# Mutations in a minibinder against a Bacteroidota nucleotidyltransferase family protein

The target is a nucleotidyltransferase family protein from Bacteroidota, possibly one domain of a longer chain. The binder is a 70-residue minibinder. Every structure and every binding effect described here was computed, not measured in a laboratory.

Target sequence: MEHRKELTDIIVNDKLMIQTLRIVKNLNLNDCWIGAGFVRNKVWDFLHGQNTIKLTDTDVVFFDQSNISETLEKEIELKLTQTDPKTSWSVKNQARMHLRNNHPRYSNTENAISHWPETATAIAVRLNSKNIVEILAPYGLNDLFDLIVKPTPHFDSALFQKRVNEKQWGKQWGKLKI

Starting binder, the first reference: MSRRERRLRQQRRILRRLLAAYRRVRSGLPPLDKHFAGMTAENFIIAYGNALRKYLRLLAKPDDEYDYDF

Predicted structure:
Amino acid sequence: MEHRKELTDIIVNDKLMIQTLRIVKNLNLNDCWIGAGFVRNKVWDFLHGQNTIKLTDTDVVFFDQSNISETLEKEIELKLTQTDPKTSWSVKNQARMHLRNNHPRYSNTENAISHWPETATAIAVRLNSKNIVEILAPYGLNDLFDLIVKPTPHFDSALFQKRVNEKQWGKQWGKLKI
Amino acid sequence: MSRRERRLRQQRRILRRLLAAYRRVRSGLPPLDKHFAGMTAENFIIAYGNALRKYLRLLAKPDDEYDYDF
């Protein structure tokens, strides 16, 4: 995977990212990752020489068919808030998210991520049992590192256009190719 | 109930739970909610601020605004 070493180095040299990954690892949730803006925004900041104060959600995603309760997700969010009150947590079991997003049923977290809006957003990371950074990137890392903003193959192009119009990412990250 | 209304209701519930726990801890009592065990008054102020910011963002969004659920 091209850029794997670069992304790993960015993550291991960021104490706050490593602390966040360790907190999530300790949940012991099945097929559990932190994705979307957590990775994307950090890499975009790095490539622009910026250090943005994080005000958006940290998206924790996992896959567990045995308990698809939305109530459980909210209780995990509160447990995470107890552990790190400075982070705004979002916890979603991908085993139920196909209904929310009107997608076919997902087979695992990687399959769910492959349906996310942008190829640069469809990326997640975790610490494995040996505390080594693992990267989940169904479409690779090239679009992220080339600053390309484009939809994944599974994401509706009209919804993609509406989303990027609302996000206004180019105001914060001027080198993005949207 | 709309998705936006449900999210707003969930967020109000989180705010109420945090405030109730904060009031107990401020009074020298442990929180009744097990999810807040060991949190300090300062931790509650920080968590409430984050939860309130999230609520205000949801409240400010148009009902038809697209927001992908990860």

The site on the target had two parts. One was a helical face carrying Glu70, Lys74, Glu75 and Leu78, with Gln82 and Pro85 beyond it. The other was a pocket formed by Ala36, Asp59, Trp116, Pro117, Thr121 and Phe155, bordered by the basic residues Lys92, Arg100 and Arg163. In the starting model, binder helix 1 lay along the acidic helical face, helix 2 sat near Pro85 and Lys86, and the C-terminal loop entered the pocket.

1. The first mutant carried R3T, in binder helix 1. Arg3 had packed against target Arg100 despite their matching positive charges. Computed binding was essentially unchanged, so the reference stayed. Thr3 made only slight contact with Arg100. Removing a repulsion and a packing contact together may have roughly cancelled out.

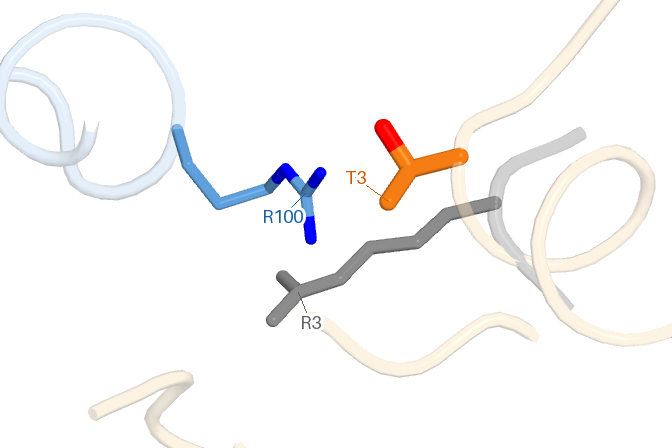
R3T beside target Arg100, with the old side chain in gray, the new one in orange and the target residue in blue. Here and below, any dashes link polar atoms that lie close in one sampled model; the text counts only contacts that most of the models share.

2. This mutant combined R57M in helix 2 with Y68I and F70K in the C-terminal loop. The Arg57 side chain had hydrogen-bonded to the backbone of target Leu55. Tyr68 had hydrogen-bonded to Asn101 and packed on Asn101, Trp116, Pro117 and Phe155, while Phe70 had filled the pocket from Ala36 to Thr121. The mutant was predicted to bind worse, and the reference stayed. Met57 held no lasting contact, Ile68 kept only Asn101 and Phe155, and Lys70 kept only Ala36 and Trp116 while sitting near the like-charged Arg163. A lysine probably suits this aromatic, partly basic pocket poorly, though the three effects cannot be separated.

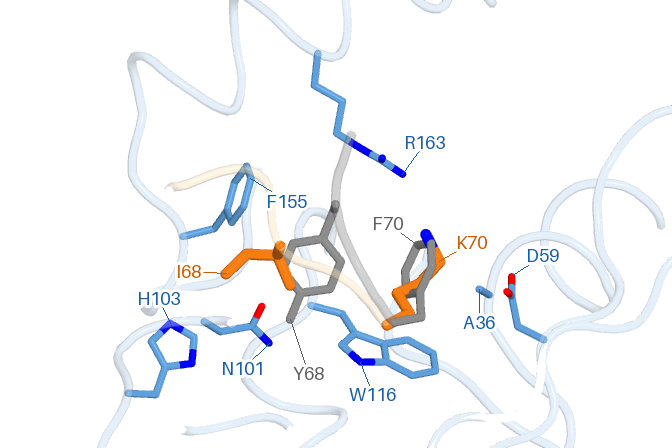
Y68I and F70K near target residues Asn101, Trp116, Phe155 and Arg163.

3. Here A47D and R57M, both in helix 2, were joined by Y68L in the loop. Ala47 had made only slight contact with target Thr81 and Pro85; Arg57 and Tyr68 had the contacts just described. Computed binding went down sharply, and the reference stayed. The model gave no trustworthy placement of the binder, so no new contacts can be read and no single mutation can be blamed.

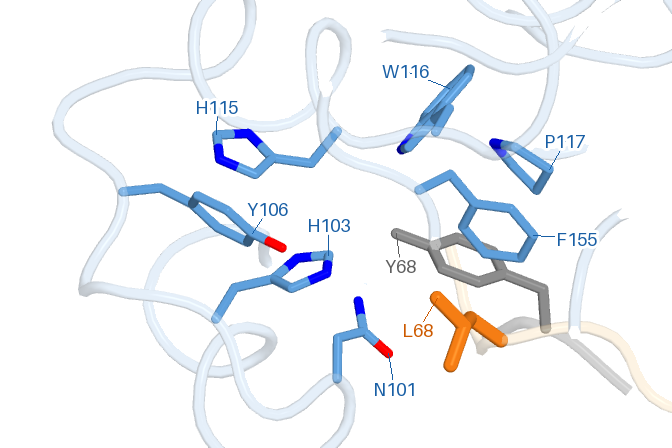
Y68L near target residues Asn101, Trp116, Pro117 and Phe155.

4. The next mutant held R6K and Q10E in helix 1 and Y66L in the loop. Arg6 had formed a salt bridge with target Glu70, Gln10 had hydrogen-bonded to the same residue, and Tyr66 had packed on Phe155, Leu159 and Lys162. The mutant ranked level with the reference, which stayed. Lys6 and Leu66 lost their steady contacts, and Glu10 sat near the like-charged Glu70. The contacts do not explain why these losses cost so little.

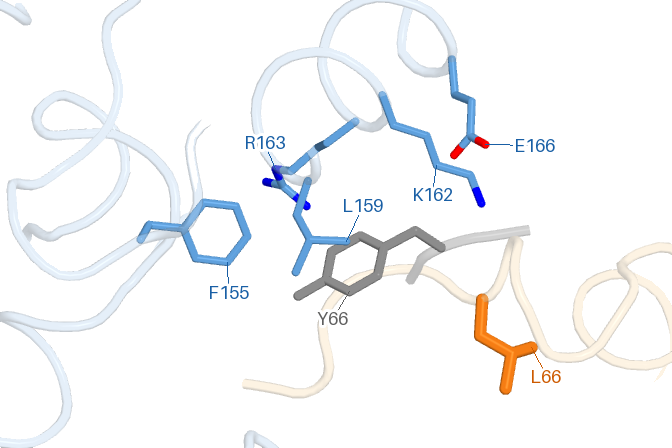
Y66L near target residues Phe155, Leu159 and Lys162.

5. D69G changed the C-terminal loop alone. Asp69 had formed salt bridges with target Lys92 and Arg100, packed on Met97 and Arg100, and hydrogen-bonded to Asn101 through its backbone. The modelled interface improved, and this mutant became the reference. The backbone of Gly69 now bonded to Gln94, Tyr66 gained packing on Asn101, and Lys54 exchanged a salt bridge with Asp57 for one with Glu77. Losing two charge pairs would not suggest a gain; perhaps the much smaller glycine let the loop settle differently.

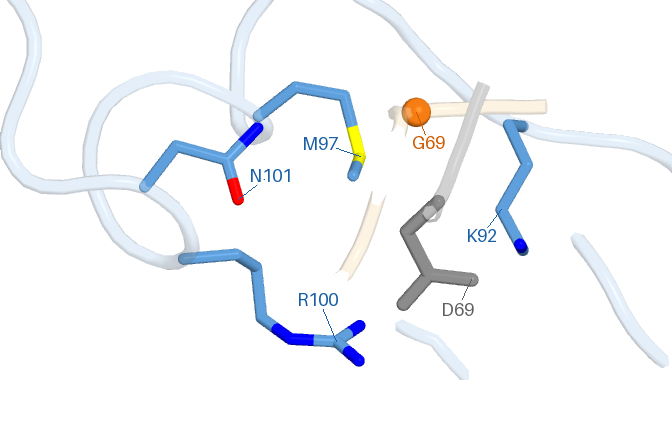
D69G near target residues Lys92, Met97, Arg100 and Asn101.

6. N43V fell in helix 2, where Asn43 had packed on target Pro85. It brought a large predicted loss, and the reference was kept. Val43 touched Gln82 instead, while His35 gained packing on Glu75 and Ile46 on Pro85. These contacts do not account for so large a drop.

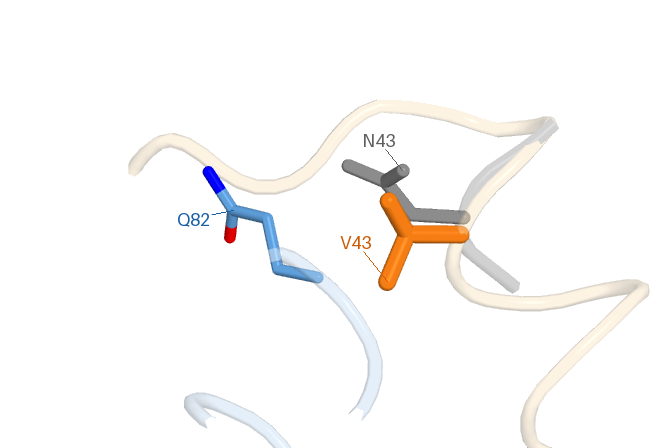
N43V near target Gln82, with the old binder laid onto the new pose.

7. This mutant paired Q10L in helix 1 with Y66P in the loop. In the reference, Gln10 only grazed target Lys74, whereas Tyr66 packed on Asn101, Phe155 and Leu159 and hydrogen-bonded to His103. Computed binding went up, and the pair was carried forward as the new reference. Leu10 packed on Glu70, as did neighboring Arg7, while Pro66 kept only Leu159. Leucine's nonpolar bulk may have helped where glutamine made little contact, but the two mutations were not tested apart.

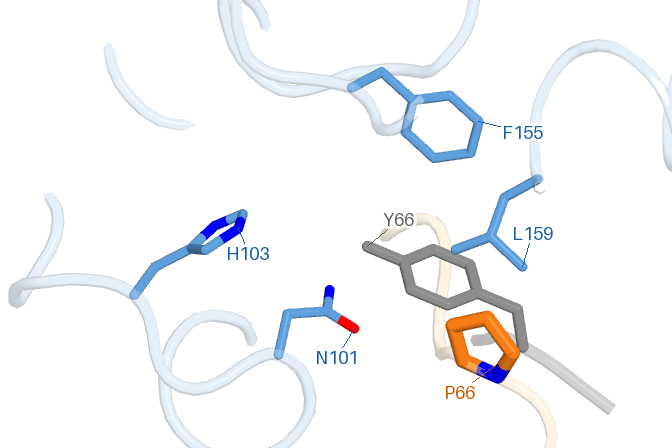
Y66P near target residues Asn101, His103, Phe155 and Leu159.

8. N43Y returned to helix 2 and to the asparagine packed on target Pro85. The mutant ranked far lower, leaving the reference in place. Tyr43 still packed on Pro85, and binder Asp67 even gained a salt bridge with Arg100, although Arg7 lost its packing on Glu70. As with valine here, the contacts do not explain the size of the fall.

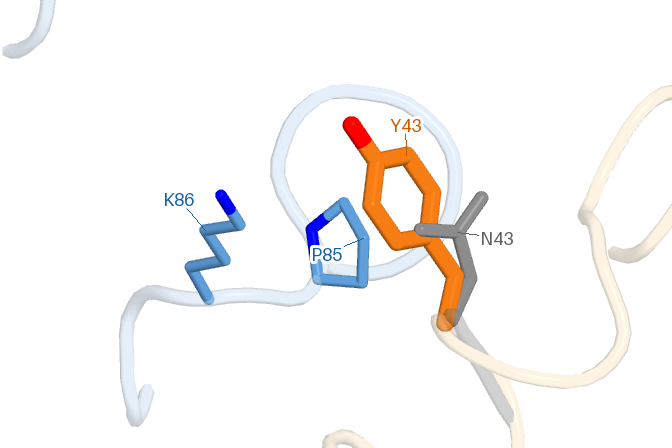
N43Y near target residues Pro85 and Lys86.

9. F70Q replaced the loop phenylalanine that packed on target Ala36, Asp59, Trp116, Pro117, Thr121 and Arg163. The modelled interface deteriorated, and the reference stayed. Gln70 packed only on Asp59; its side chain hydrogen-bonded to Lys167, and its backbone bonded to several residues, including Asp59 and Arg163. Arg6 also lost its salt bridge with Glu70. The new hydrogen bonds probably did not make up for the lost aromatic packing.

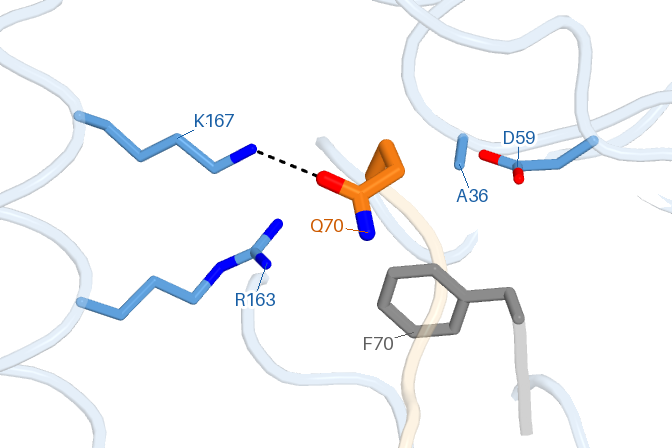
F70Q near target residues Ala36, Asp59, Arg163 and Lys167, with the old binder laid onto the new pose.

10. R3H in helix 1 was combined with F70Y in the loop. Arg3 was again packed on the like-charged Arg100 of the target, and Phe70 filled the pocket as before. No real change in computed binding followed, and the reference stayed. His3 packed on and hydrogen-bonded to Arg100. Tyr70 held the packing from Ala36 to Thr121 and hydrogen-bonded to Arg163. Keeping an aromatic ring in the pocket likely preserved most of what phenylalanine offered.

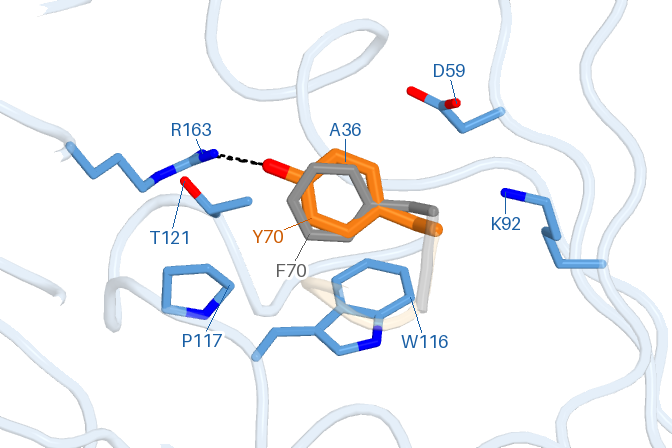
F70Y near target residues Ala36, Trp116, Pro117, Thr121 and Arg163.

11. I46M altered helix 2, where Ile46 had packed on target Lys86. Predicted binding held steady, and the reference was retained. Met46 packed on both Pro85 and Lys86, and Asn50 gained side-chain hydrogen bonds to the backbone of Pro85, Lys86 and Thr87. The two side chains are both nonpolar and similar in size, which may be why the swap mattered little.

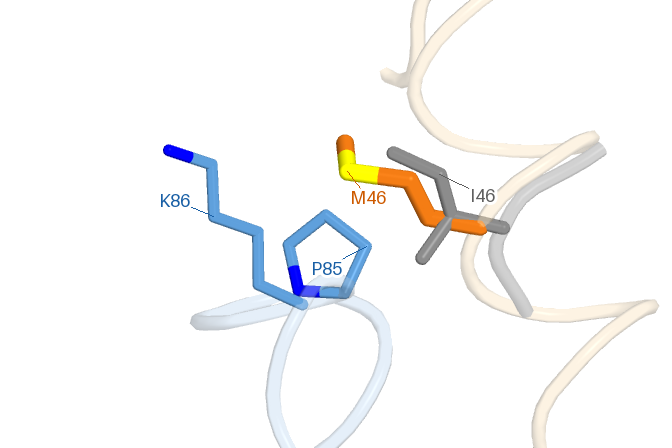
I46M near target residues Pro85 and Lys86.

12. N50Y lay one turn further along helix 2, where Asn50 had packed on target Ser88. The mutant and the reference ranked about equally, and the reference stayed. Tyr50 packed on Lys86, Thr87 and Ser88, and its side chain hydrogen-bonded to the backbone of Lys86. Why this broader contact brought no predicted gain is not clear from the model.

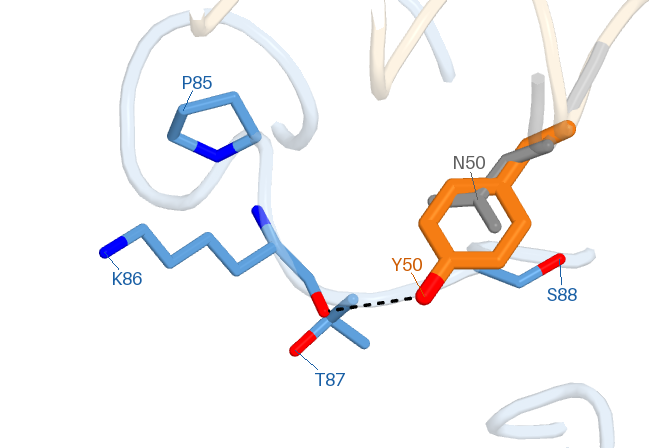
N50Y near target residues Pro85, Lys86, Thr87 and Ser88.

13. L10E and I14E in helix 1 came together with N43D in helix 2. Leu10 had packed on target Glu70, Ile14 on Lys74 and Leu78, and Asn43 on Pro85. The mutant was predicted to bind worse, so the reference stayed. Glu10 sat near the like-charged Glu70, Glu14 scarcely met Leu78, and Asp43 kept Pro85; Arg7 lost its salt bridge with Glu70. Swapping two nonpolar side chains for acids probably contributed, but the share due to each mutation is unknown.

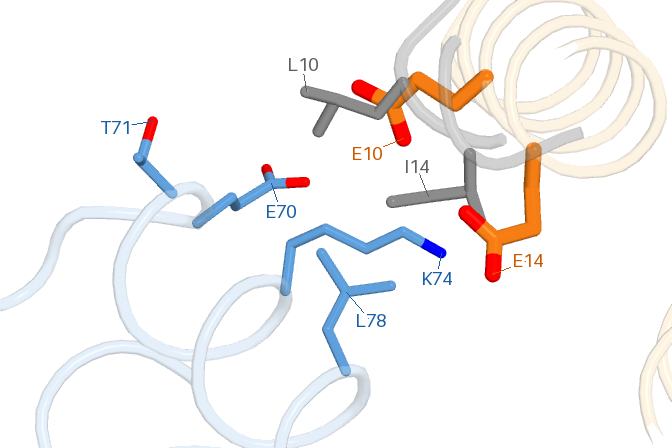
L10E and I14E near target residues Glu70, Thr71, Lys74 and Leu78.

14. E65Q changed a loop residue that had no steady contact with the target in the reference. Computed binding stayed level, and so did the choice of reference. Gln65 made no steady contact either, so a neutral result is unsurprising.

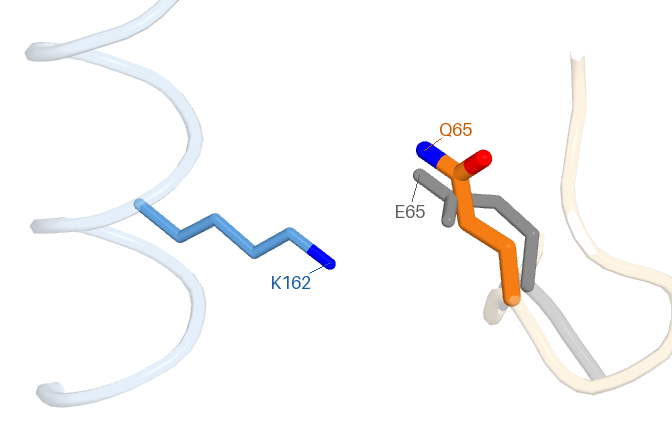
E65Q near target Lys162.

15. This mutant joined I14V in helix 1 to A37E and E65F in the loops. Ile14 had packed on target Lys74 and Leu78, Ala37 had hydrogen-bonded to Gln82 through its backbone, and Glu65 had touched nothing steadily. There was a predicted gain, and the mutant became the reference. Val14 touched Lys74 and Leu78 only lightly, Glu37 kept the backbone bond, and Phe65 found no steady contact. Leu10, however, gained packing on Lys74, and Asn50 a hydrogen bond to the backbone of Pro85. The smaller valine may have let helix 1 sit slightly differently, but the gain cannot be assigned to any one mutation.

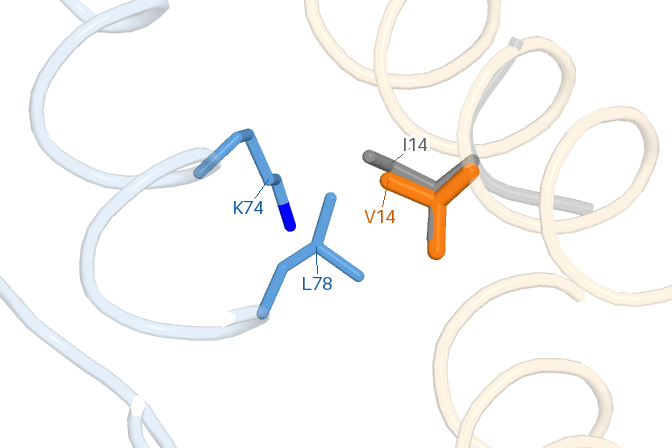
I14V near target residues Lys74 and Leu78.

16. R17E reversed a charge in helix 1, where Arg17 had formed a salt bridge with target Glu75. Computed binding went down, and the reference stayed. Glu17 made only slight contact with Leu78, and His35 lost its hydrogen bond to Glu75. An acid facing Glu75 most likely replaced attraction with repulsion.

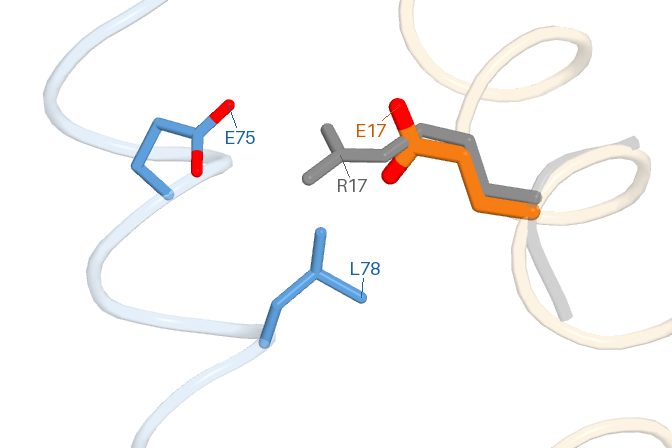
R17E near target residues Glu75 and Leu78.

The best design overall was therefore the mutant from paragraph 15, which carried Q10L, I14V, A37E, E65F, Y66P and D69G. It was predicted to bind far better than the starting design.

Final binder: MSRRERRLRLQRRVLRRLLAAYRRVRSGLPPLDKHFEGMTAENFIIAYGNALRKYLRLLAKPDDFPDYGF

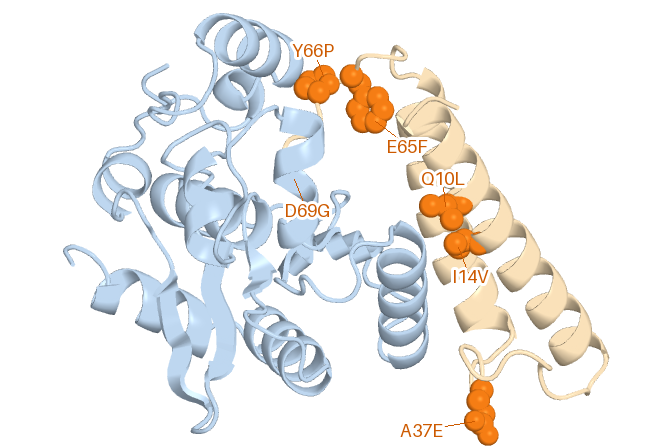
The whole final complex, with the target in pale blue, the binder in pale orange and the side chains that differ from the start as orange spheres.

What this target wants from a binder, as far as the predictions show, begins with an aromatic ring at position 70, in the pocket of Ala36, Trp116, Pro117 and Thr121. Phenylalanine and tyrosine both served, glutamine alone lowered the ranking, and lysine appeared in a mutant that fell. An aromatic residue at 68 also looks wise, since isoleucine and leucine appeared only in losing combinations, but neither was tested alone.

Along helix 1, the predictions favor a basic residue at 17 to meet Glu75. Arg6 and Arg7 paired with Glu70 in the final model, though R6K was tolerated within a combination. Leucine at 10 and valine at 14 came with gains. Glutamate at 10 was neutral in one combination and worse in another, so the case against it is only suggestive.

In helix 2, asparagine is the safest choice at 43: valine and tyrosine each caused large predicted losses, for reasons the contacts leave open. Positions 46 and 50 were more forgiving, accepting methionine and tyrosine respectively. In the loop, glycine is favored over aspartate at 69, even at the cost of visible salt bridges. The broader lesson is that contacts alone were an imperfect guide: what to avoid most clearly is a polar side chain in place of the ring at 70, an acid at 17, and a casual replacement of Asn43.